# Mutations in a minibinder against a Bacteroidaceae antitoxin

The starting design, a 94-residue minibinder, laid its strands against a largely helical face of the target, a ribbon-helix-helix antitoxin protein from Bacteroidaceae. All structures and binding outcomes here were computed, not measured.

Target: MAKIIEYKTLKKRIVRAISKGNHSTKYIIEAVECELQYRDFCRAIAELQCEGIVSYSDELEGYYLTK

Starting design: GKTTILITDANGKSMVGEFDEKKKTLTIKVFDKNGKETSEEIRLSDETAKLIYEFIEKAAEKAKKSDEIVELDMTVELDGKLIRFDAALAHKAQ

The two are predicted to dock like this:
Amino acid sequence: MAKIIEYKTLKKRIVRAISKGNHSTKYIIEAVECELQYRDFCRAIAELQCEGIVSYSDELEGYYLTK
Amino acid sequence: GKTTILITDANGKSMVGEFDEKKKTLTIKVFDKNGKETSEEIRLSDETAKLIYEFIEKAAEKAKKSDEIVELDMTVELDGKLIRFDAALAHKAQ
């Protein structure tokens, strides 16, 4: 059973997973192990993008670090 | 009830979608850099609501049969704008 991750920690782990080359939502969720927190994941991705930390790339079919 | 799903507009902006099958609505939630939420509710045609419902059901059915996370996407035109839905579901979250 996957652990529940505190939201601020979840956002940090998402950034770290992307920095390690996990670009698709599937690979990010697997690397972070947040399968039970899909709602939190959706919010975290949207916030990280609006904060200017991540962006979506059609070429990668996934997210990359903007900065 | 309501289903949460990741959505992306044509410019690559990711947002939180909340689909209500009974009301045939999609609520799009957007966050600013300070975490302030704004939202817009879109009334869906019967055809569009059916497409979204079937997409969610397809993803859920595939997730039940897999040990891996199932990722599916679908693009729908809403009011002349293309919106991409991204479902990433795990069997153990079912």

Binder residues Thr4, Leu6, Val16 and Phe31 lay along the target helix spanning Tyr38 to Glu51. Binder Glu71 and Asp86 hydrogen-bonded to target Thr25, while loops reached target Lys26 and Glu35.

## Step 1: Asp73→Thr

Binder Asp73, on strand 5, made no steady target contact. Following its mutation to threonine, the design was predicted to bind more strongly and became the current lead. Thr73 made no steady contact either, so the contacts offered no direct explanation, although binder Ile69 gained a backbone hydrogen bond to target Lys26.

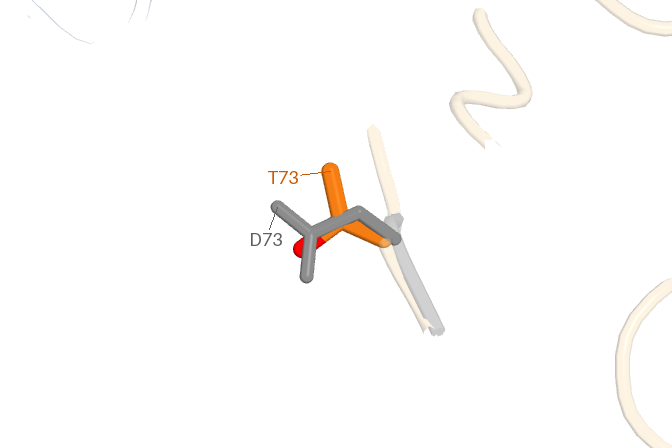
Asp73→Thr, with the old side chain gray and the new orange; target residues, otherwise blue, are too distant to appear. In every panel, a dashed line is a polar contact in that particular model; a bond that most other predictions lack is treated as absent in the text.

## Step 2: Ser14→Asn + Glu71→Asn

Binder Ser14 hydrogen-bonded to target Gln49 and Tyr63, and binder Glu71 to target Thr25 and the Lys26 backbone. Both became asparagine. The predicted grip loosened greatly, and no reliable pose emerged. Either mutation might have disrupted those bonds.

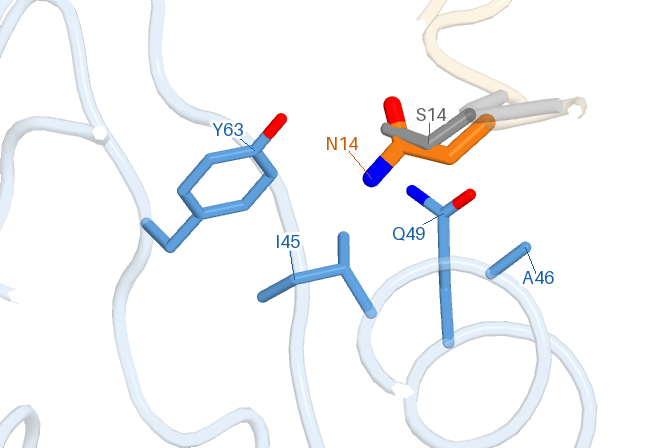
Ser14→Asn with target Ile45, Ala46, Gln49 and Tyr63.

## Step 3: Ile5→Phe + Leu6→Met + Glu71→Asp

Binder Ile5 grazed target Tyr38 and Cys42, Leu6 nestled against target Cys42, Ile45 and Tyr63, and Glu71 held target Thr25 and Lys26. Against the current lead, the variant's predicted binding was judged far worse. It could not be placed confidently; crowding on strand 1 or aspartate's shorter reach may have contributed.

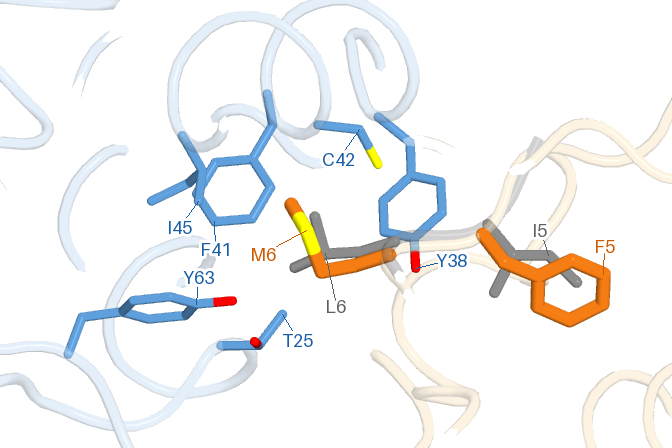
Ile5→Phe + Leu6→Met with target Tyr38, Cys42, Ile45 and Tyr63.

## Step 4: Glu71→Gln + Arg84→Lys

Binder Glu71 hydrogen-bonded to target Thr25 and Lys26, and Arg84 bonded to and leaned on target Tyr56. Following both mutations, the binder was predicted to bind more strongly and became the current lead. Gln71 and Lys84 preserved the hydrogen bonds, though Lys84 gave up the packing. Position 71 apparently needed no negative charge, but neither mutation could be credited alone.

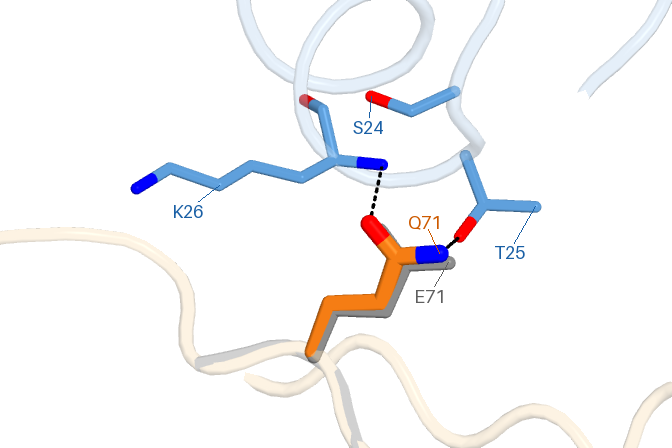
Glu71→Gln with target Ser24, Thr25 and Lys26.

## Step 5: Met15→Ile + Phe31→Met + Lys33→Leu

Binder Phe31 covered target Arg43, Ala46 and Glu47, whereas binder Met15 and Lys33 only brushed that helix. All three were replaced, and the modelled grip loosened sharply. No dependable pose resulted, leaving loss of the aromatic ring a plausible but unproven cause.

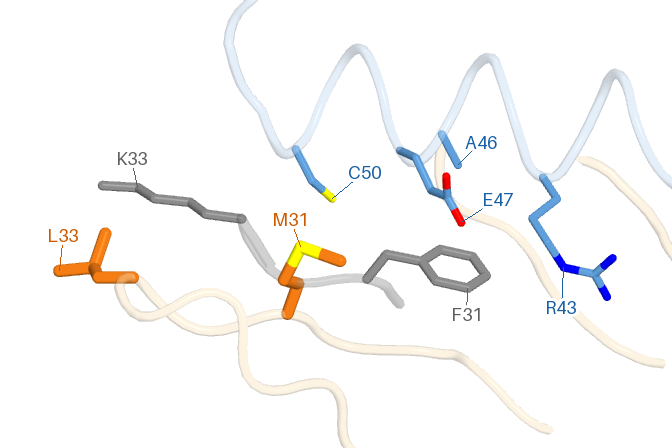
Phe31→Met + Lys33→Leu with target Arg43, Ala46, Glu47 and Cys50.

## Step 6: Phe31→Tyr + Gln71→Ala

Binder Phe31 rested on target Arg43, Ala46 and Glu47, and Gln71 hydrogen-bonded to target Thr25 and Lys26. The variant's computed binding was judged worse than the current lead's. Tyr31 kept the ring's contacts, but Ala71 lost both hydrogen bonds, making it the likelier cause.

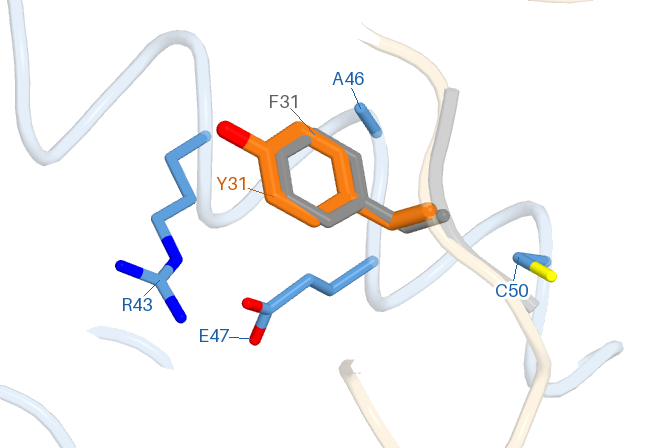
Phe31→Tyr with target Arg43, Ala46, Glu47 and Cys50.

## Step 7: Thr8→Asn + Ser14→Thr + Ala87→Met

Binder Thr8 touched target Tyr56, Ser14 bonded to target Gln49 and Tyr63, and Ala87 skimmed target Tyr38. Following these mutations, the design was predicted to bind more strongly and became the current lead.

Thr14 kept serine's bonds and, with its extra methyl group, packed against target Ile45, Ala46, Gln49 and Tyr63. Asn8 added a hydrogen bond to target Tyr63, while Met87 remained marginal. Binder Glu18 and Glu37 gained salt bridges to target Arg39 and Arg43, respectively. Snugger packing at position 14 probably helped, though it was not isolated.

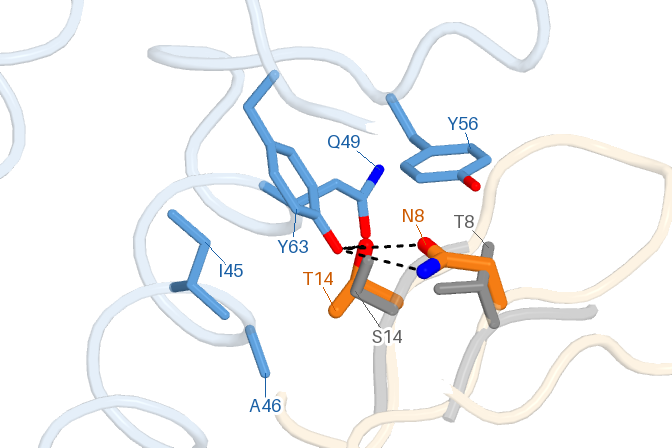
Thr8→Asn + Ser14→Thr with target Ile45, Ala46, Gln49, Tyr56 and Tyr63.

## Step 8: Glu18→Pro + Met87→Ala + Lys92→Arg

Binder Glu18 and Lys92 formed salt bridges with target Arg39 and Glu35, respectively, and Met87 grazed target Tyr38. With all three altered, the predicted grip loosened greatly, leaving no trustworthy pose. Proline, lacking both a charge and a backbone amide hydrogen, may have cost a bridge and distorted strand 2.

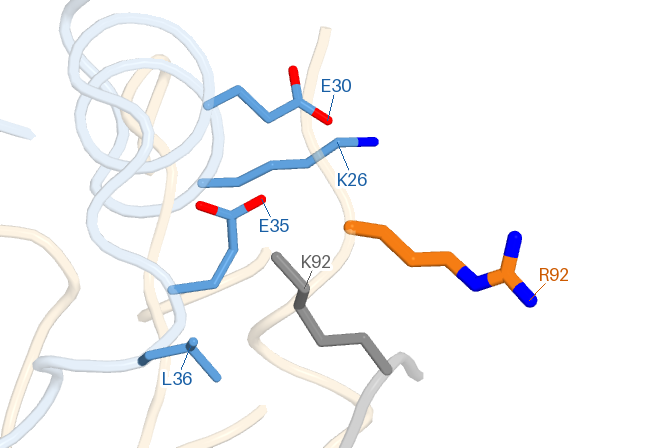
Lys92→Arg, overlaid on the earlier pose, with target Lys26, Glu30, Glu35 and Leu36.

## Step 9: Val16→Phe

Binder Val16 sat against target Cys42. The phenylalanine variant's predicted binding was judged far worse than the current lead's. The ring also reached target Arg39, which lost its hydrogen bond to binder Thr4 and lay near the like-charged binder Lys29. Extra bulk probably disturbed a close fit.

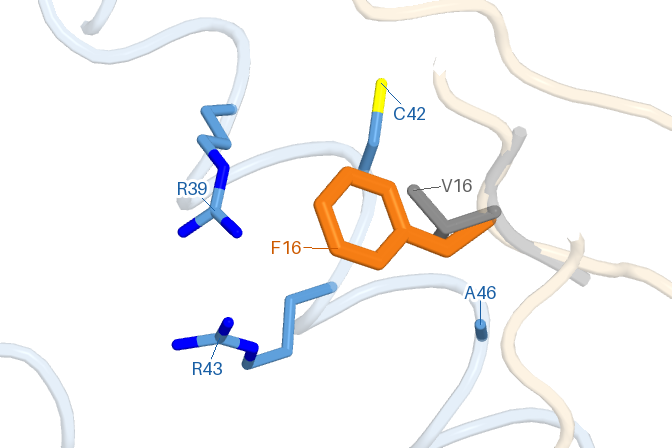
Val16→Phe with target Arg39, Cys42, Arg43 and Ala46.

## Step 10: Glu18→Asp + Asp86→Arg

Binder Glu18 paired with target Arg39, while Asp86 hydrogen-bonded to target Thr25 and made a backbone bond with target Tyr38. Following both mutations, the binder was expected to bind far more weakly. Asp18 kept its bridge. Arg86 still bonded to target Thr25 but left Tyr38 for target Tyr56 and Tyr63, and binder Leu6 and Asn8 lost hold of the latter. Intrusion by the long arginine seemed the likelier cause.

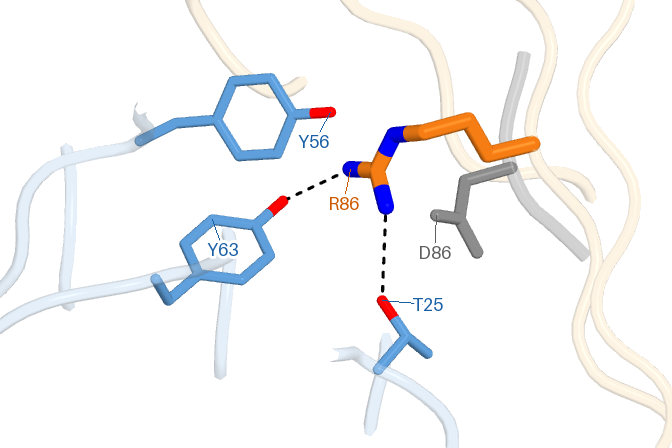
Asp86→Arg with target Thr25, Tyr56 and Tyr63.

## Step 11: Lys92→Arg

Binder Lys92, in a loop, lay against target Glu35 in a salt bridge. It was changed to arginine. The predicted grip stayed about as it was, and the current lead was retained. Arg92 preserved the bridge, suggesting that either cation served and that the loss in step 8 involved the other mutations.

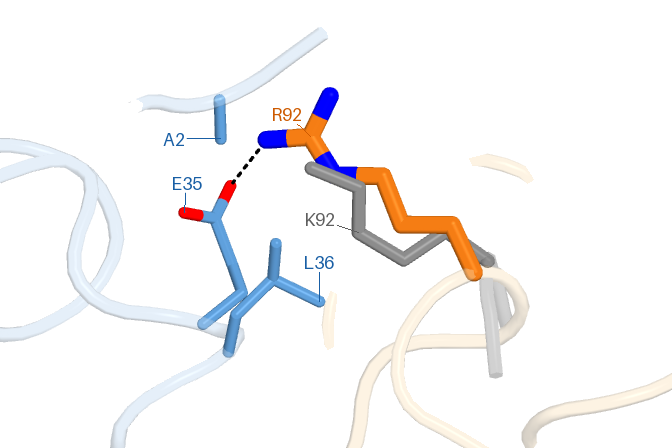
Lys92→Arg with target Ala2, Glu35 and Leu36.

## Step 12: Gln71→Trp

Binder Gln71 hydrogen-bonded to target Thr25 and the Lys26 backbone. The tryptophan variant's modelled binding was judged far worse. Trp71 lay on target Lys26 and Ile29 without either bond, while binder Glu68 lost its salt bridge and Ile69 some packing. The ring apparently sacrificed polar contacts and displaced the neighbouring loop.

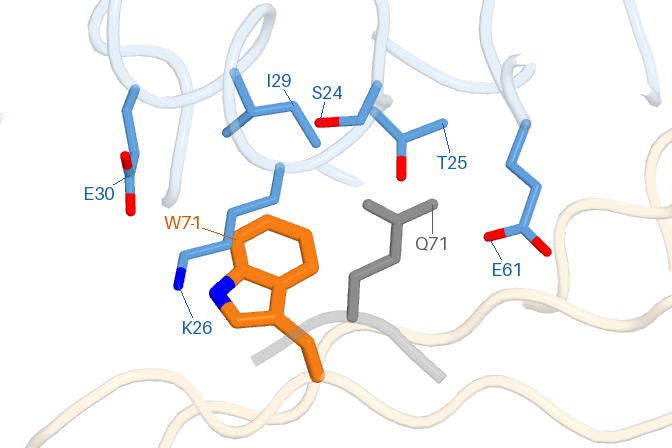
Gln71→Trp with target Thr25, Lys26, Ile29 and Glu30.

## Step 13: Thr4→Ser + Asn8→Leu + Glu18→Arg

Binder Thr4 and Glu18 both engaged target Arg39, and Asn8 contacted target Tyr56 and Tyr63. Following the three mutations, the binder was predicted to bind far more weakly, and its placement was uncertain. Repulsion between Arg18 and target Arg39 was one possible cause, and reduced packing by Ser4 another.

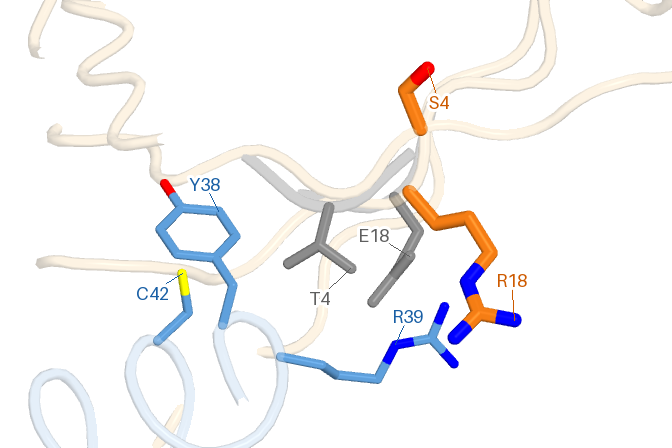
Thr4→Ser + Glu18→Arg, overlaid on the earlier pose, with target Tyr38, Arg39 and Cys42.

## Step 14: Gln71→His

Binder Gln71, bonded to target Thr25 and Lys26, became histidine. The computed grip was essentially unchanged, and the current lead stood. His71 lost the bond to the target backbone but kept the one to Thr25, which may have mattered more.

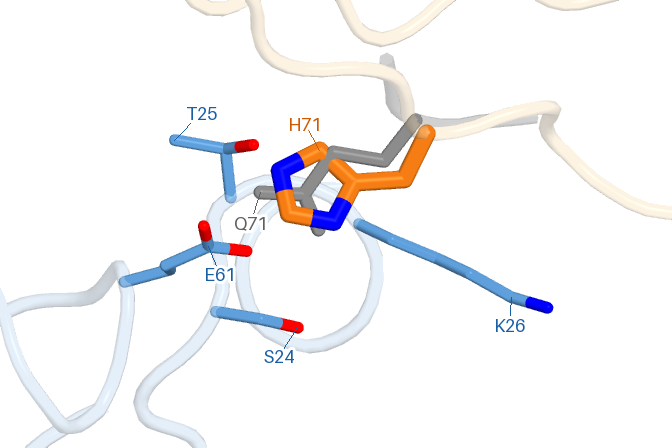
Gln71→His with target Ser24, Thr25, Lys26 and Glu61.

## Step 15: Met87→Leu

Binder Met87, on strand 6, scarcely reached target Tyr38. The leucine variant's predicted binding was judged roughly equivalent, and it was not adopted. Leu87 packed against that tyrosine while binder Thr4 ceased to, so gains and losses may have cancelled.

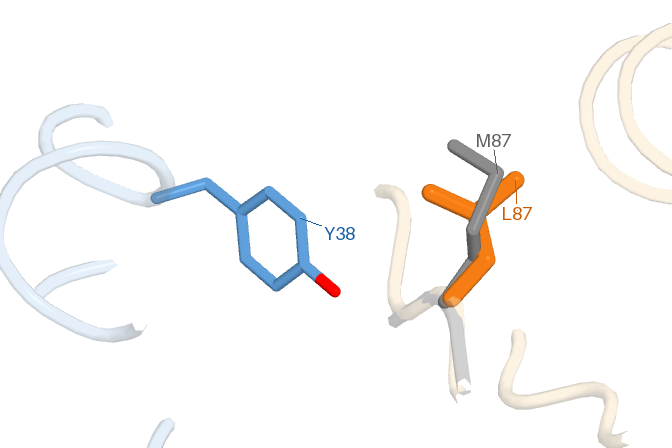
Met87→Leu with target Tyr38.

## Step 16: Thr4→Gln

Binder Thr4 fitted against target Tyr38, Arg39 and Cys42, hydrogen-bonding to the arginine. Following its mutation to glutamine, the binder was predicted to bind far more weakly. No reliable pose showed why, but a long, flexible side chain probably suited this site less than compact, strand-favoring threonine.

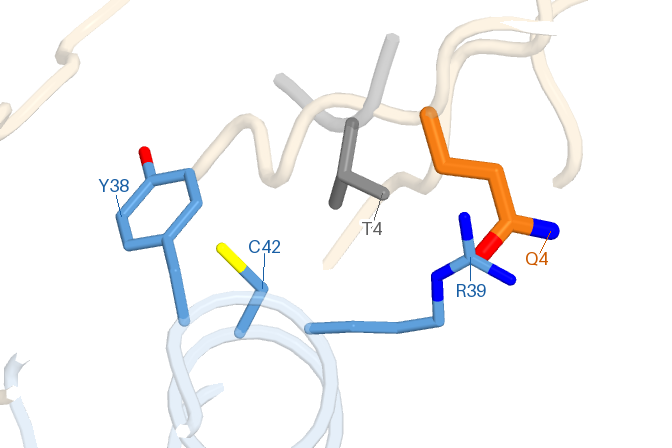
Thr4→Gln, overlaid on the earlier pose, with target Tyr38, Arg39 and Cys42.

## Step 17: Asn8→Ile

Binder Asn8 touched target Tyr56 and hydrogen-bonded to target Tyr63. It was replaced by isoleucine. The predicted grip remained much the same, and the current lead was kept. Ile8 retained only the packing, suggesting that the hydrogen bond was dispensable.

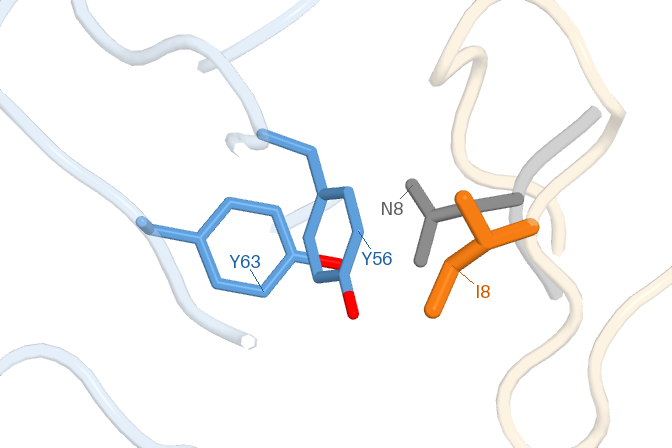
Asn8→Ile with target Tyr56 and Tyr63.

## The final design and what the predictions favored

The best design came from step 7 and carried Thr8→Asn + Ser14→Thr + Glu71→Gln + Asp73→Thr + Arg84→Lys + Ala87→Met. It was predicted to bind far better than the starting design, with a confidently modelled interface.

Final design: GKTTILINDANGKTMVGEFDEKKKTLTIKVFDKNGKETSEEIRLSDETAKLIYEFIEKAAEKAKKSDEIVQLTMTVELDGKLIKFDMALAHKAQ

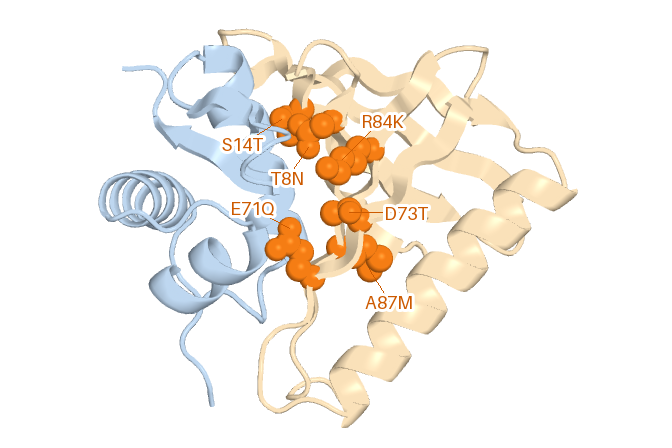
The final complex, with the target pale blue, the binder pale orange and the side chains that differ from the start as orange spheres.

Along the target's Tyr38–Glu51 helix, the predictions favored compact, branched binder residues: Thr4, Thr14 and Val16. Leu6 and an aromatic ring at 31 supplied further packing, though neither was varied alone. Beside target Thr25, they favored a hydrogen-bonding side chain such as glutamine or histidine at binder position 71, and probably the short Asp86.

Complementary charges surrounded these contacts. Binder Glu18, Glu37 and Glu68 met target Arg39, Arg43 and Lys26, respectively; binder Lys84 met target Asp58 and Glu61; and lysine or arginine at 92 met target Glu35. Threonine was preferred at binder position 73 for unclear reasons, and positions 8 and 87 tolerated some variation.

The predictions argued against glutamine at 4 and bulky rings such as phenylalanine at 16 or tryptophan at 71. Less certainly, because other mutations accompanied them, they disfavored shortened side chains at 71, proline or arginine at 18, and arginine at 86.